# Substitutions in a nanobody against a Streptomyces anti-sigma factor antagonist

The surface this nanobody covers on its target, an anti-sigma factor antagonist from Streptomyces, has two neighboring parts. One is a helical face of mostly hydrophobic side chains. The other is a group of loops that mix hydrophobic and acidic residues.

Target sequence: MLEDHAEFGLRAEVRQERLVVAFWGELDILADEVLAAPLTRLARENHRDLVLDLRAVSFLDCGGLTLLCRARDGAQQRQVGVVLVVDNPFFRKILRLAGLADTFEITGDLESALTAGAEGSPV

Starting nanobody: QVKLEESGGGSVQAGGSLRLSCAASGHISGIYTMGWFRQVPGKEREGVARIIVGDGFTWYADSVRDRFTISQDNAKNTVYLQMNSLKLEDTAIYYCTLVVYGSDSSPSGFKVWGQGTQVTVSS

A model of the two together, with the target as the first chain:
């Protein structure tokens, strides 16, 4: 018997001409269900390069990965860049094993993300 | 359905050791992790240690790094948490968790929680 206590959120702000979306808490299936619509709206209305900051995320599962893919796809449709900030080696390893690491530009800190993608990230 | 069978909790004096076990049964395909969260009643749960099953990559909370070791026995679908140099603050309910990350054929993963195992450290 499990009690599912997903506590999560996002906060968006413009920094250095980029839209920074900082996630926190447990990014799971419930987080995808709750945050997908607001995240999609942010991405559709955004004309700036996008930064997805996961440094305050404590747990990441398949729902969280799906949520990140939604943001990436939205950014691609608007032809803006997307950079993922991940300082947790465990999450980086999961992204690699899931075949997602090459679909994002990934940095270890926010400052690197704020300077990344000056000419469209080399892929 | 995936089920978790937990064992190994109990009481120990500070400085002592305990070993937790968590055996998974049922069909699991794709990338998955196993590990432990712990919770002191009235407080938020916190991650303790996790392992990517098969791959072997591990993660530890800073509070337990160098004292706790997570390991796997893939033949038995079992993970172990060796807890050494136990402190009073390690007293908690320890929940085994299993997390399956999605695939193209199963885009939504799932997570399973064990029933919890009490660990009590006394002076």
């Amino acid at each position: 018997m499990l009690e599912d206590h997903a506590e999560f959120g996002l906060r968006a702000e413009v920094r250095q001409e980029r839209l920074v979306v900082a996630f926190w808490g447990e990014l799971d299936i419930l987080a995808d269900e709750v945050l997908a619509a607001p995240l999609t709206r942010l991405a559709r209305e955004n004309h700036r390069d996008l930064v997805l900051d996961l440094r305050a995320v404590s747990f990441l599962d398949c729902g969280g990965l799906t949520l990140l893919c939604r943001a990436r796809d939205g950014a691609q449709q608007r032809q803006v860049g997307v950079v993922l900030v991940v300082d947790n080696p465990f999450f980086r390893k999961i992204l690699r094993l899931a075949g997602l690491a090459d679909t994002f530009e990934i940095t270890g800190d926010l400052e690197s993300a704020l300077t990344a993608g000056a000419e469209g990230s080399p892929v | 359905q995936v089920k978790l069978e937990e064992s190994g909790g109990g009481s120990v004096q500070a400085g002592g050791s305990l070993r937790l076990s968590c055996a998974a049964s049922g069909h699991i395909s794709g990338i998955y992790t196993m590990g432990w969260f712990r919770q002191v009643p009235g407080k938020e749960r916190e991650g303790v240690a996790r392992i990517i099953v098969g791959d072997g990559f591990t993660w530890y909370a800073d509070s337990v790094r160098d004292r706790f070791t997570i390991s796997q026995d893939n033949a038995k679908n079992t993970v172990y948490l060796q807890m050494n140099s136990l402190k009073l603050e390690d007293t908690a309910i320890y929940y085994c968790t299993l997390v399956v990350y999605g695939s193209d054929s199963s885009p939504s993963g799932f997570k399973v929680w064990g029933q919890g195992t009490q660990v009590t450290v006394s002076s």

Positions are counted sequentially along each chain, not by an antibody numbering scheme. All structures and binding effects here are computed rather than measured, and may be mistaken.

At the start, the binder's CDR1 and CDR2 loops cover the helical face around target F90, K93, I94 and L97, while CDR3 lies along target F59, L60 and D61. Each mutant is built on the baseline, the best design so far, and compared with it.

## I to V at position 31, S to G at position 106

The complex with this double mutant is predicted to be tighter than the starting one. In CDR1, valine keeps the hydrophobic contact that isoleucine makes with target L97. Position 106, in CDR3, has no lasting target contact as either serine or glycine. The contacts do not explain the gain, and both substitutions enter the baseline.

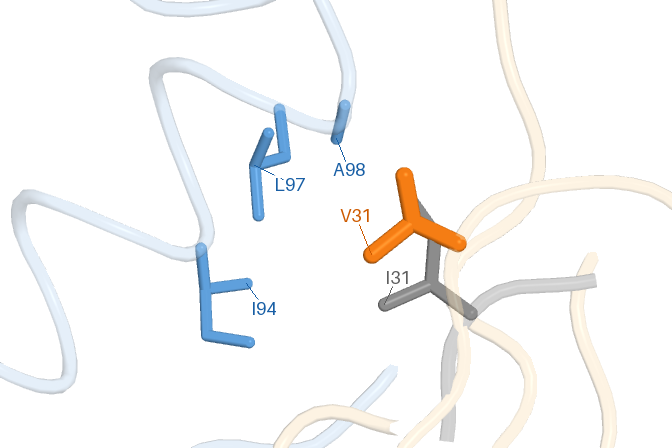
I to V at position 31 near target I94, L97 and A98, with the old side chain gray, the new one orange and target residues blue. Each close-up shows one of several predicted models, with close polar atoms joined by dashes; only those that persist from model to model count as bonds in the text.

## R to E at position 50, F to Q at position 57

Carrying these CDR2 substitutions, the binder is predicted to bind worse than the baseline. Glutamate still lies against target F59 and F90, as arginine does, but reverses the charge. Glutamine stays against target F90 and K93 and trades the ring's contact with P89 for a hydrogen bond to that residue's backbone. Either the reversed charge or the lost hydrophobic surface could be responsible, and neither substitution is kept.

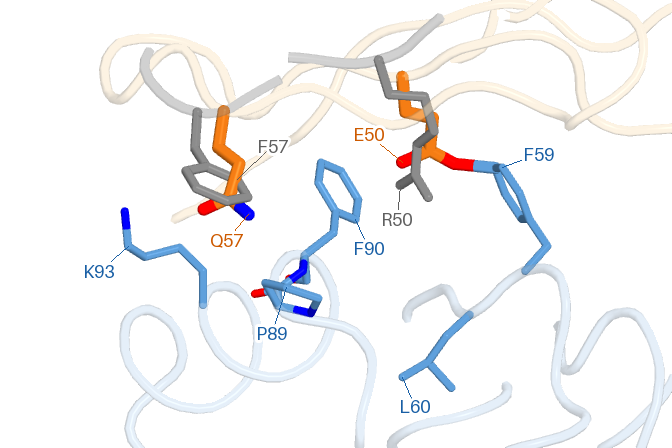
R to E at position 50 and F to Q at position 57, with target F59, P89, F90 and K93.

## F to Y at position 57

For this mutant, predicted association is on par with the baseline. Tyrosine rests against the same target residues as phenylalanine: P89, F90 and K93. The added hydroxyl appears tolerated but brings no evident benefit, so the baseline keeps phenylalanine.

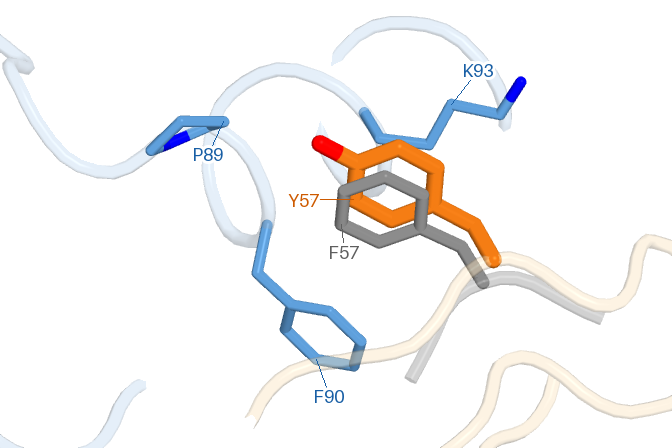
F to Y at position 57 beside target P89, F90 and K93.

## Y to K at position 101, K to L at position 111

With these CDR3 substitutions, the predicted verdict is severe impairment. In the baseline, binder Y101 hydrogen-bonds to the backbone of target L60 and lies against L60, D61 and I94, while binder K111 forms a salt bridge with D61. The mutant cannot be placed reliably on the target. Removing both the ring and the positive charge at 111 is a plausible cause, and the pair is dropped.

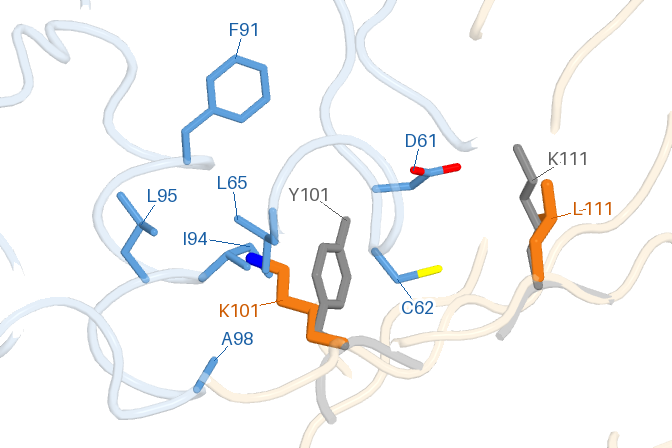
Y to K at position 101 and K to L at position 111, laid onto the earlier pose near target D61, L65 and I94.

## R to G at position 50

Here the prediction is much weaker binding. Binder R50 touches target F59 and F90, linking the loop region to the helical face. Glycine leaves no side chain to fill that space, and no dependable binding arrangement emerges. Arginine stays.

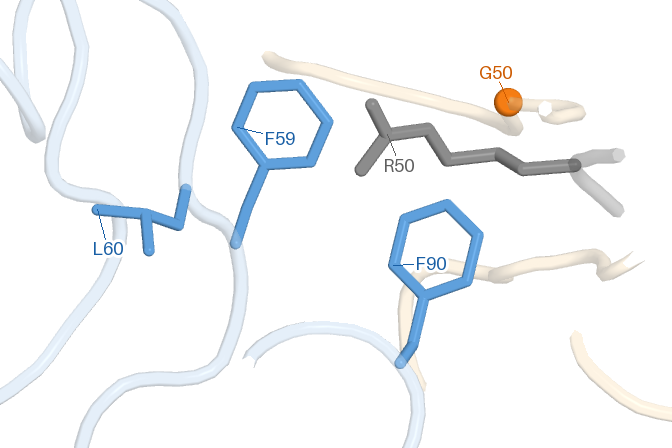
R to G at position 50 near target F59, L60 and F90.

## R to S at position 50

The complex with the serine mutant is predicted to be far less tight than the baseline's. Its position on the target is uncertain, and serine is probably too short to replace arginine against target F59 and F90. The longer glutamate keeps those contacts, which suggests that reach matters here. The baseline is unchanged.

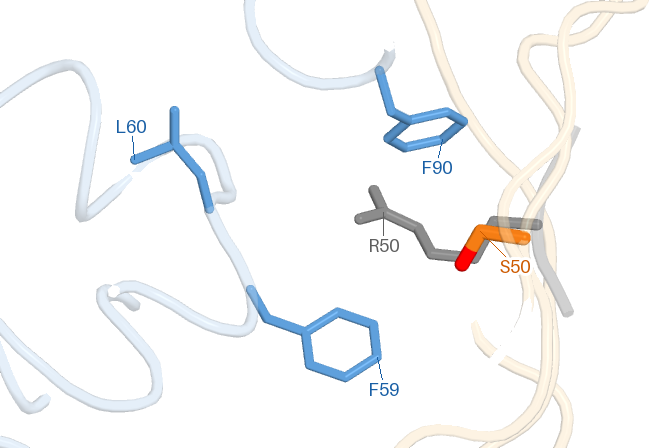
R to S at position 50 near target F59, L60 and F90.

## D to Y at position 55

Carrying tyrosine here, the binder is expected to bind much worse than the baseline. Binder D55, in CDR2, forms a salt bridge with target K93 and touches L97. A bulky, neutral ring cannot reproduce that charge pairing, which may be why the modelled complex is unreliable. Aspartate is retained.

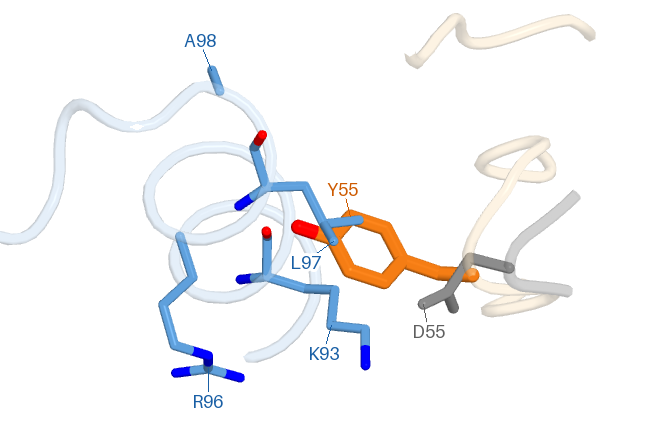
D to Y at position 55, laid onto the earlier pose near target K93, R96 and L97.

## T to S at position 33, I to M at position 52, G to S at position 109

For this triple mutant, predicted association is disfavored relative to the baseline. Binder T33 in CDR1 touches target F90, I52 in CDR2 sits among F90, K93, I94 and L97, and G109 in CDR3 only grazes C62. The mutant's own contacts are uncertain. Losing the branched side chains at 33 and 52 may loosen the fit to the helix, but the effects cannot be separated. None is kept.

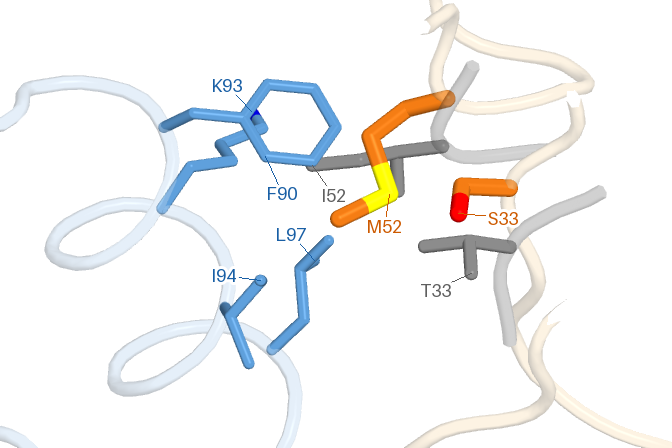
T to S at position 33 and I to M at position 52, with target F90, K93, I94 and L97.

## Y to T at position 101

If threonine is introduced, the forecast is a large loss of binding. No trustworthy placement is found, and this time the loss traces to position 101 alone. Threonine has a hydroxyl, but probably lacks the length and flat surface that let tyrosine reach both the backbone of target L60 and the side chain of I94. Tyrosine stays.

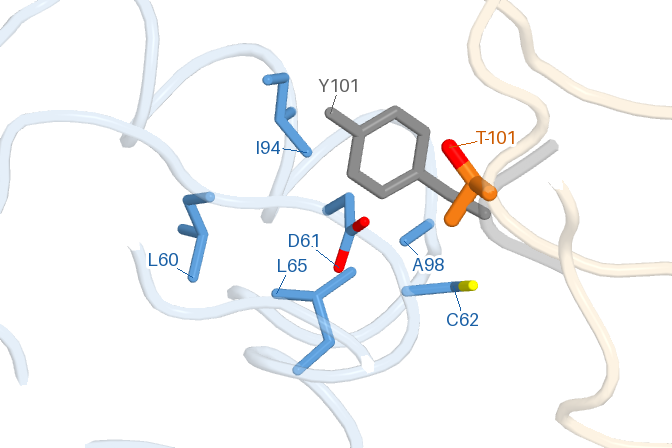
Y to T at position 101 near target L60, D61, L65 and I94.

## I to V at position 52, Y to M at position 101, K to V at position 111

The predicted call for this combination is far worse. Valine shortens the side chain facing the target's helix, methionine lacks the tyrosine ring and hydroxyl, and valine at 111 cannot pair with target D61. Any of these could account for the poorly defined complex, and all are discarded.

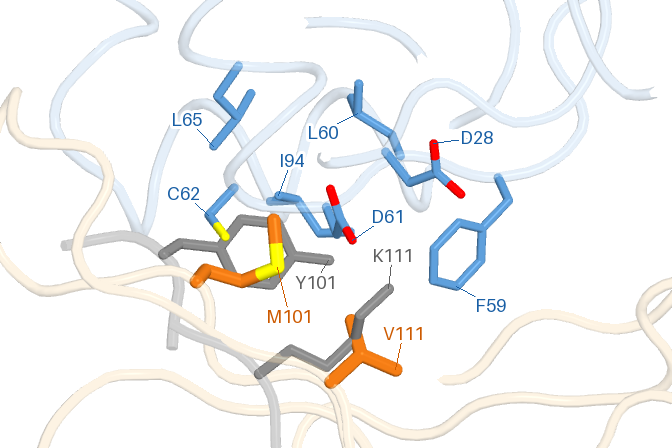
Y to M at position 101 and K to V at position 111, with target F59, L60, D61 and I94.

## V to N at position 100

The complex with this CDR3 mutant is predicted to be tighter than the baseline's. Valine and asparagine both merely brush target C62, so direct contacts do not explain the gain. An effect on the loop that carries binder Y101 is conceivable but unproven. Asparagine joins the baseline.

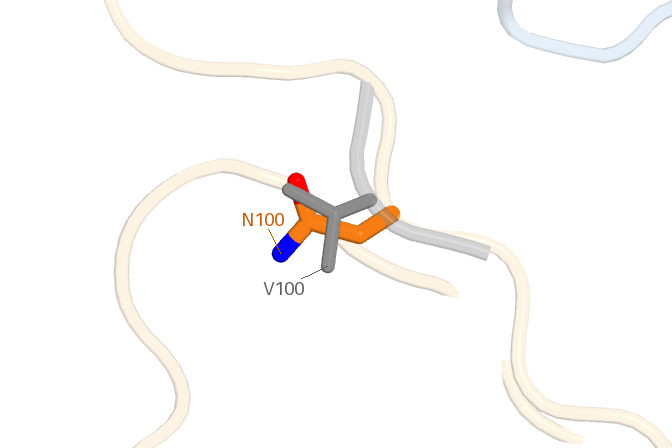
V to N at position 100, with no target residue close enough to be drawn.

## N to E at position 100, Y to S at position 101

Carrying this pair, the binder is predicted to bind far worse than the baseline. Binder N100 has little target contact to lose, whereas Y101 lies against target L60, D61, L65 and I94. The mutant's placement is unresolved. Losing tyrosine is the likelier cause, given the threonine result, although a new negative charge near target D61 could contribute. Neither is kept.

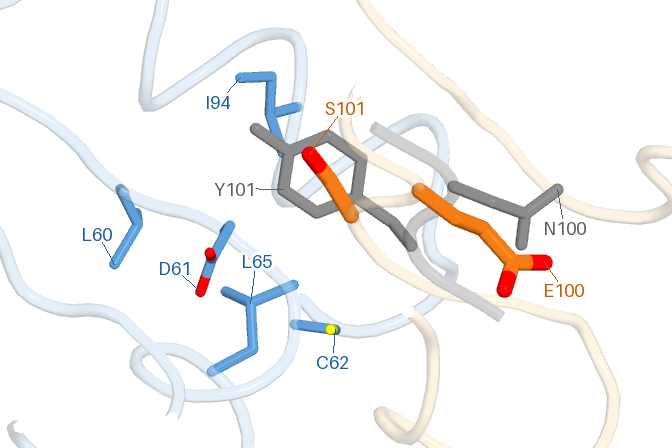
N to E at position 100 and Y to S at position 101, with target L60, D61, C62, L65 and I94.

## I to F at position 52, V to A at position 99, F to W at position 110

For this mutant, predicted association is strongly disfavored, and the complex is ill defined. Phenylalanine may crowd the space isoleucine fills between target F90 and L97. In CDR3, alanine trims the side chain lying against target F59 and D61, and tryptophan enlarges one that only skims C62. No single substitution can be blamed, and the baseline stands.

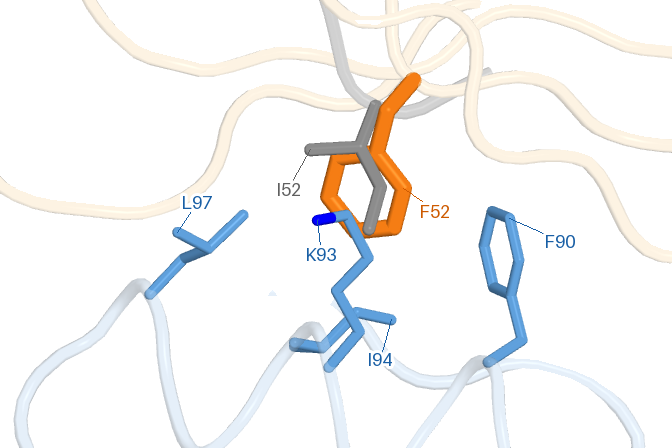
I to F at position 52 among target F90, K93, I94 and L97.

## V to N at position 31, D to G at position 55

With these substitutions, the expected verdict is major impairment. Both original residues touch target L97, and binder D55 also pairs with K93. Asparagine puts a polar group where a hydrophobic contact was, while glycine removes the charge. Either may explain why no convincing complex forms in the model. Both are dropped.

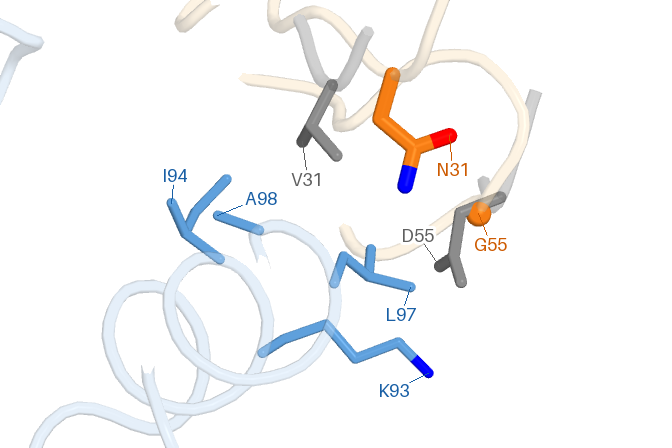
V to N at position 31 and D to G at position 55, laid onto the earlier pose near target K93 and L97.

## V to I at position 31, F to L at position 57, K to R at position 111

The predicted call for this triple mutant is better. Restored isoleucine touches target A98 as well as L97. Leucine gives up target P89 but stays against F90 and K93. Where lysine pairs only with target D61, arginine also forms a salt bridge with D28 and lies against F59. Its broad charged group seems well suited to these acidic loops, though no mutant isolates its contribution. All three substitutions enter the baseline.

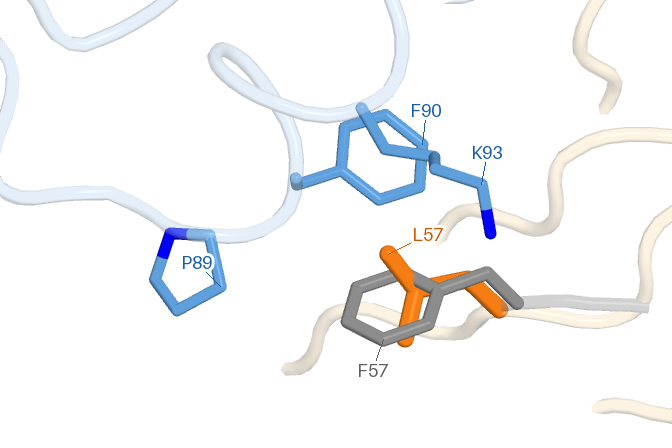
F to L at position 57 beside target P89, F90 and K93.

## T to Q at position 33, D to V at position 55

The complex with this mutant is predicted to be much weaker than the baseline's, and its geometry is uncertain. Glutamine needs more room than threonine beside target F90, and valine cannot form aspartate's salt bridge with K93. The result fits the earlier losses at position 55, although glutamine may share responsibility. Neither is kept.

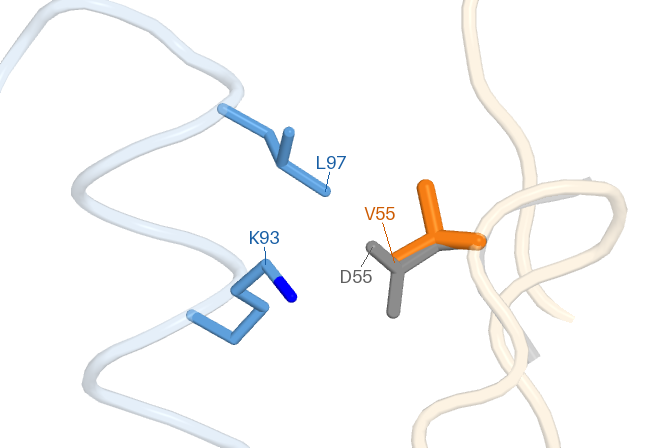
D to V at position 55, laid onto the earlier pose near target K93 and L97.

## T to M at position 33

Carrying methionine here, the binder is predicted to bind far worse than the baseline. Where threonine touches target F90, methionine contacts F59 instead. Binder R50 gains a hydrogen bond to the backbone of target S58, but binder I52 loses touch with I94. The longer side chain appears to disturb the fit to the helix more than the new bond can repay. Threonine stays.

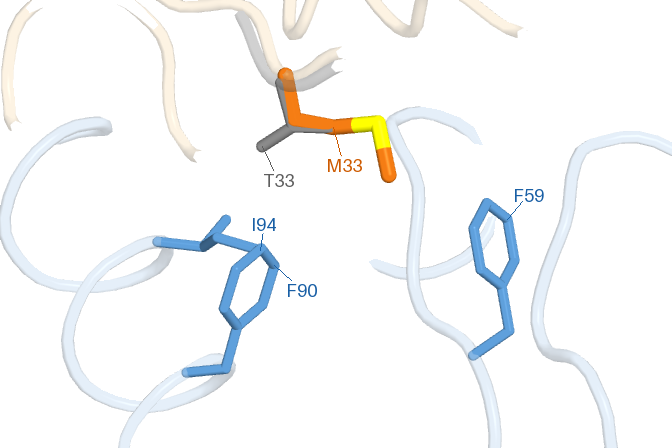
T to M at position 33 near target F59, F90 and I94.

## L to Q at position 57, W to F at position 59

For this CDR2 mutant, predicted association is heavily disfavored, with no reliable placement. Binder L57 and W59 both rest on target F90, and L57 also touches K93. A polar glutamine and a smaller ring probably thin the hydrophobic cover over F90, though their effects cannot be told apart. Both are discarded.

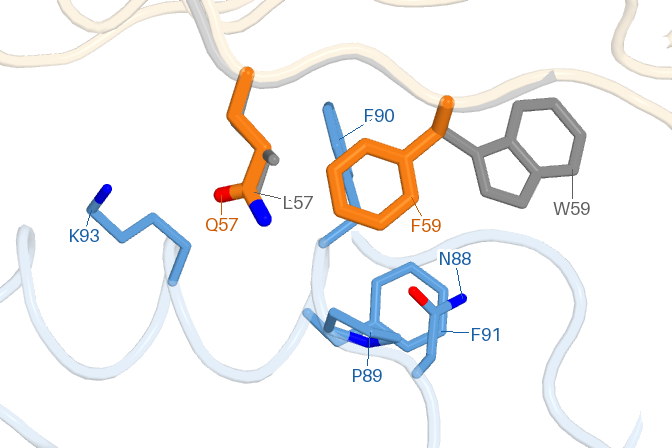
L to Q at position 57 and W to F at position 59, laid onto the earlier pose near target P89, F90 and K93.

## The final design

The best design carries F to L at position 57, V to N at position 100, S to G at position 106 and K to R at position 111, with position 31 back to isoleucine. It is predicted to bind far better than the start, with moderate confidence in the modelled interface.

Final nanobody: QVKLEESGGGSVQAGGSLRLSCAASGHISGIYTMGWFRQVPGKEREGVARIIVGDGLTWYADSVRDRFTISQDNAKNTVYLQMNSLKLEDTAIYYCTLVNYGSDSGPSGFRVWGQGTQVTVSS

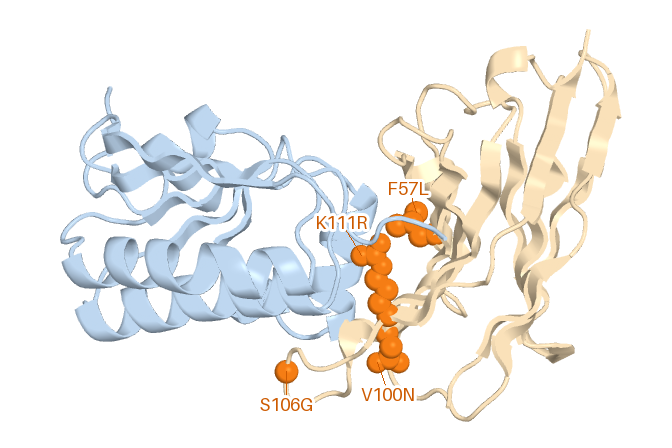
The final complex, with the target pale blue, the binder pale orange and side chains that differ from the start as orange spheres.

## What this target wants from a binder

On the helical face, the predictions favor close, largely hydrophobic cover. Binder T33, I52, L57 and W59 surround target F90, I52 extends to I94 and L97, and I31 meets L97 and A98. Position 33 appears to need a compact side chain, and every mutant replacing I52 loses ground, though always alongside other changes. Position 57 accepts phenylalanine, tyrosine or leucine, while both mutants with glutamine there fare worse.

Between the helix and the loops, the predictions favor a long arginine at binder position 50, against target F59 and F90, and tyrosine at 101, which combines hydrophobic contact with a hydrogen bond to the L60 backbone. Binder V99 and framework F37 add cover over target F59.

Complementary charges complete the modelled interface. Binder D55 pairs with target K93, R111 with D28 and D61, and framework R45, which is never varied, with E26 and D28.

The predictions argue against shrinking R50, replacing Y101, removing the charge at 55 or 111, or lengthening the side chain at 33. Binder positions 100 and 106 change in mutants with better predicted binding, but the contacts offer no rule for choosing them.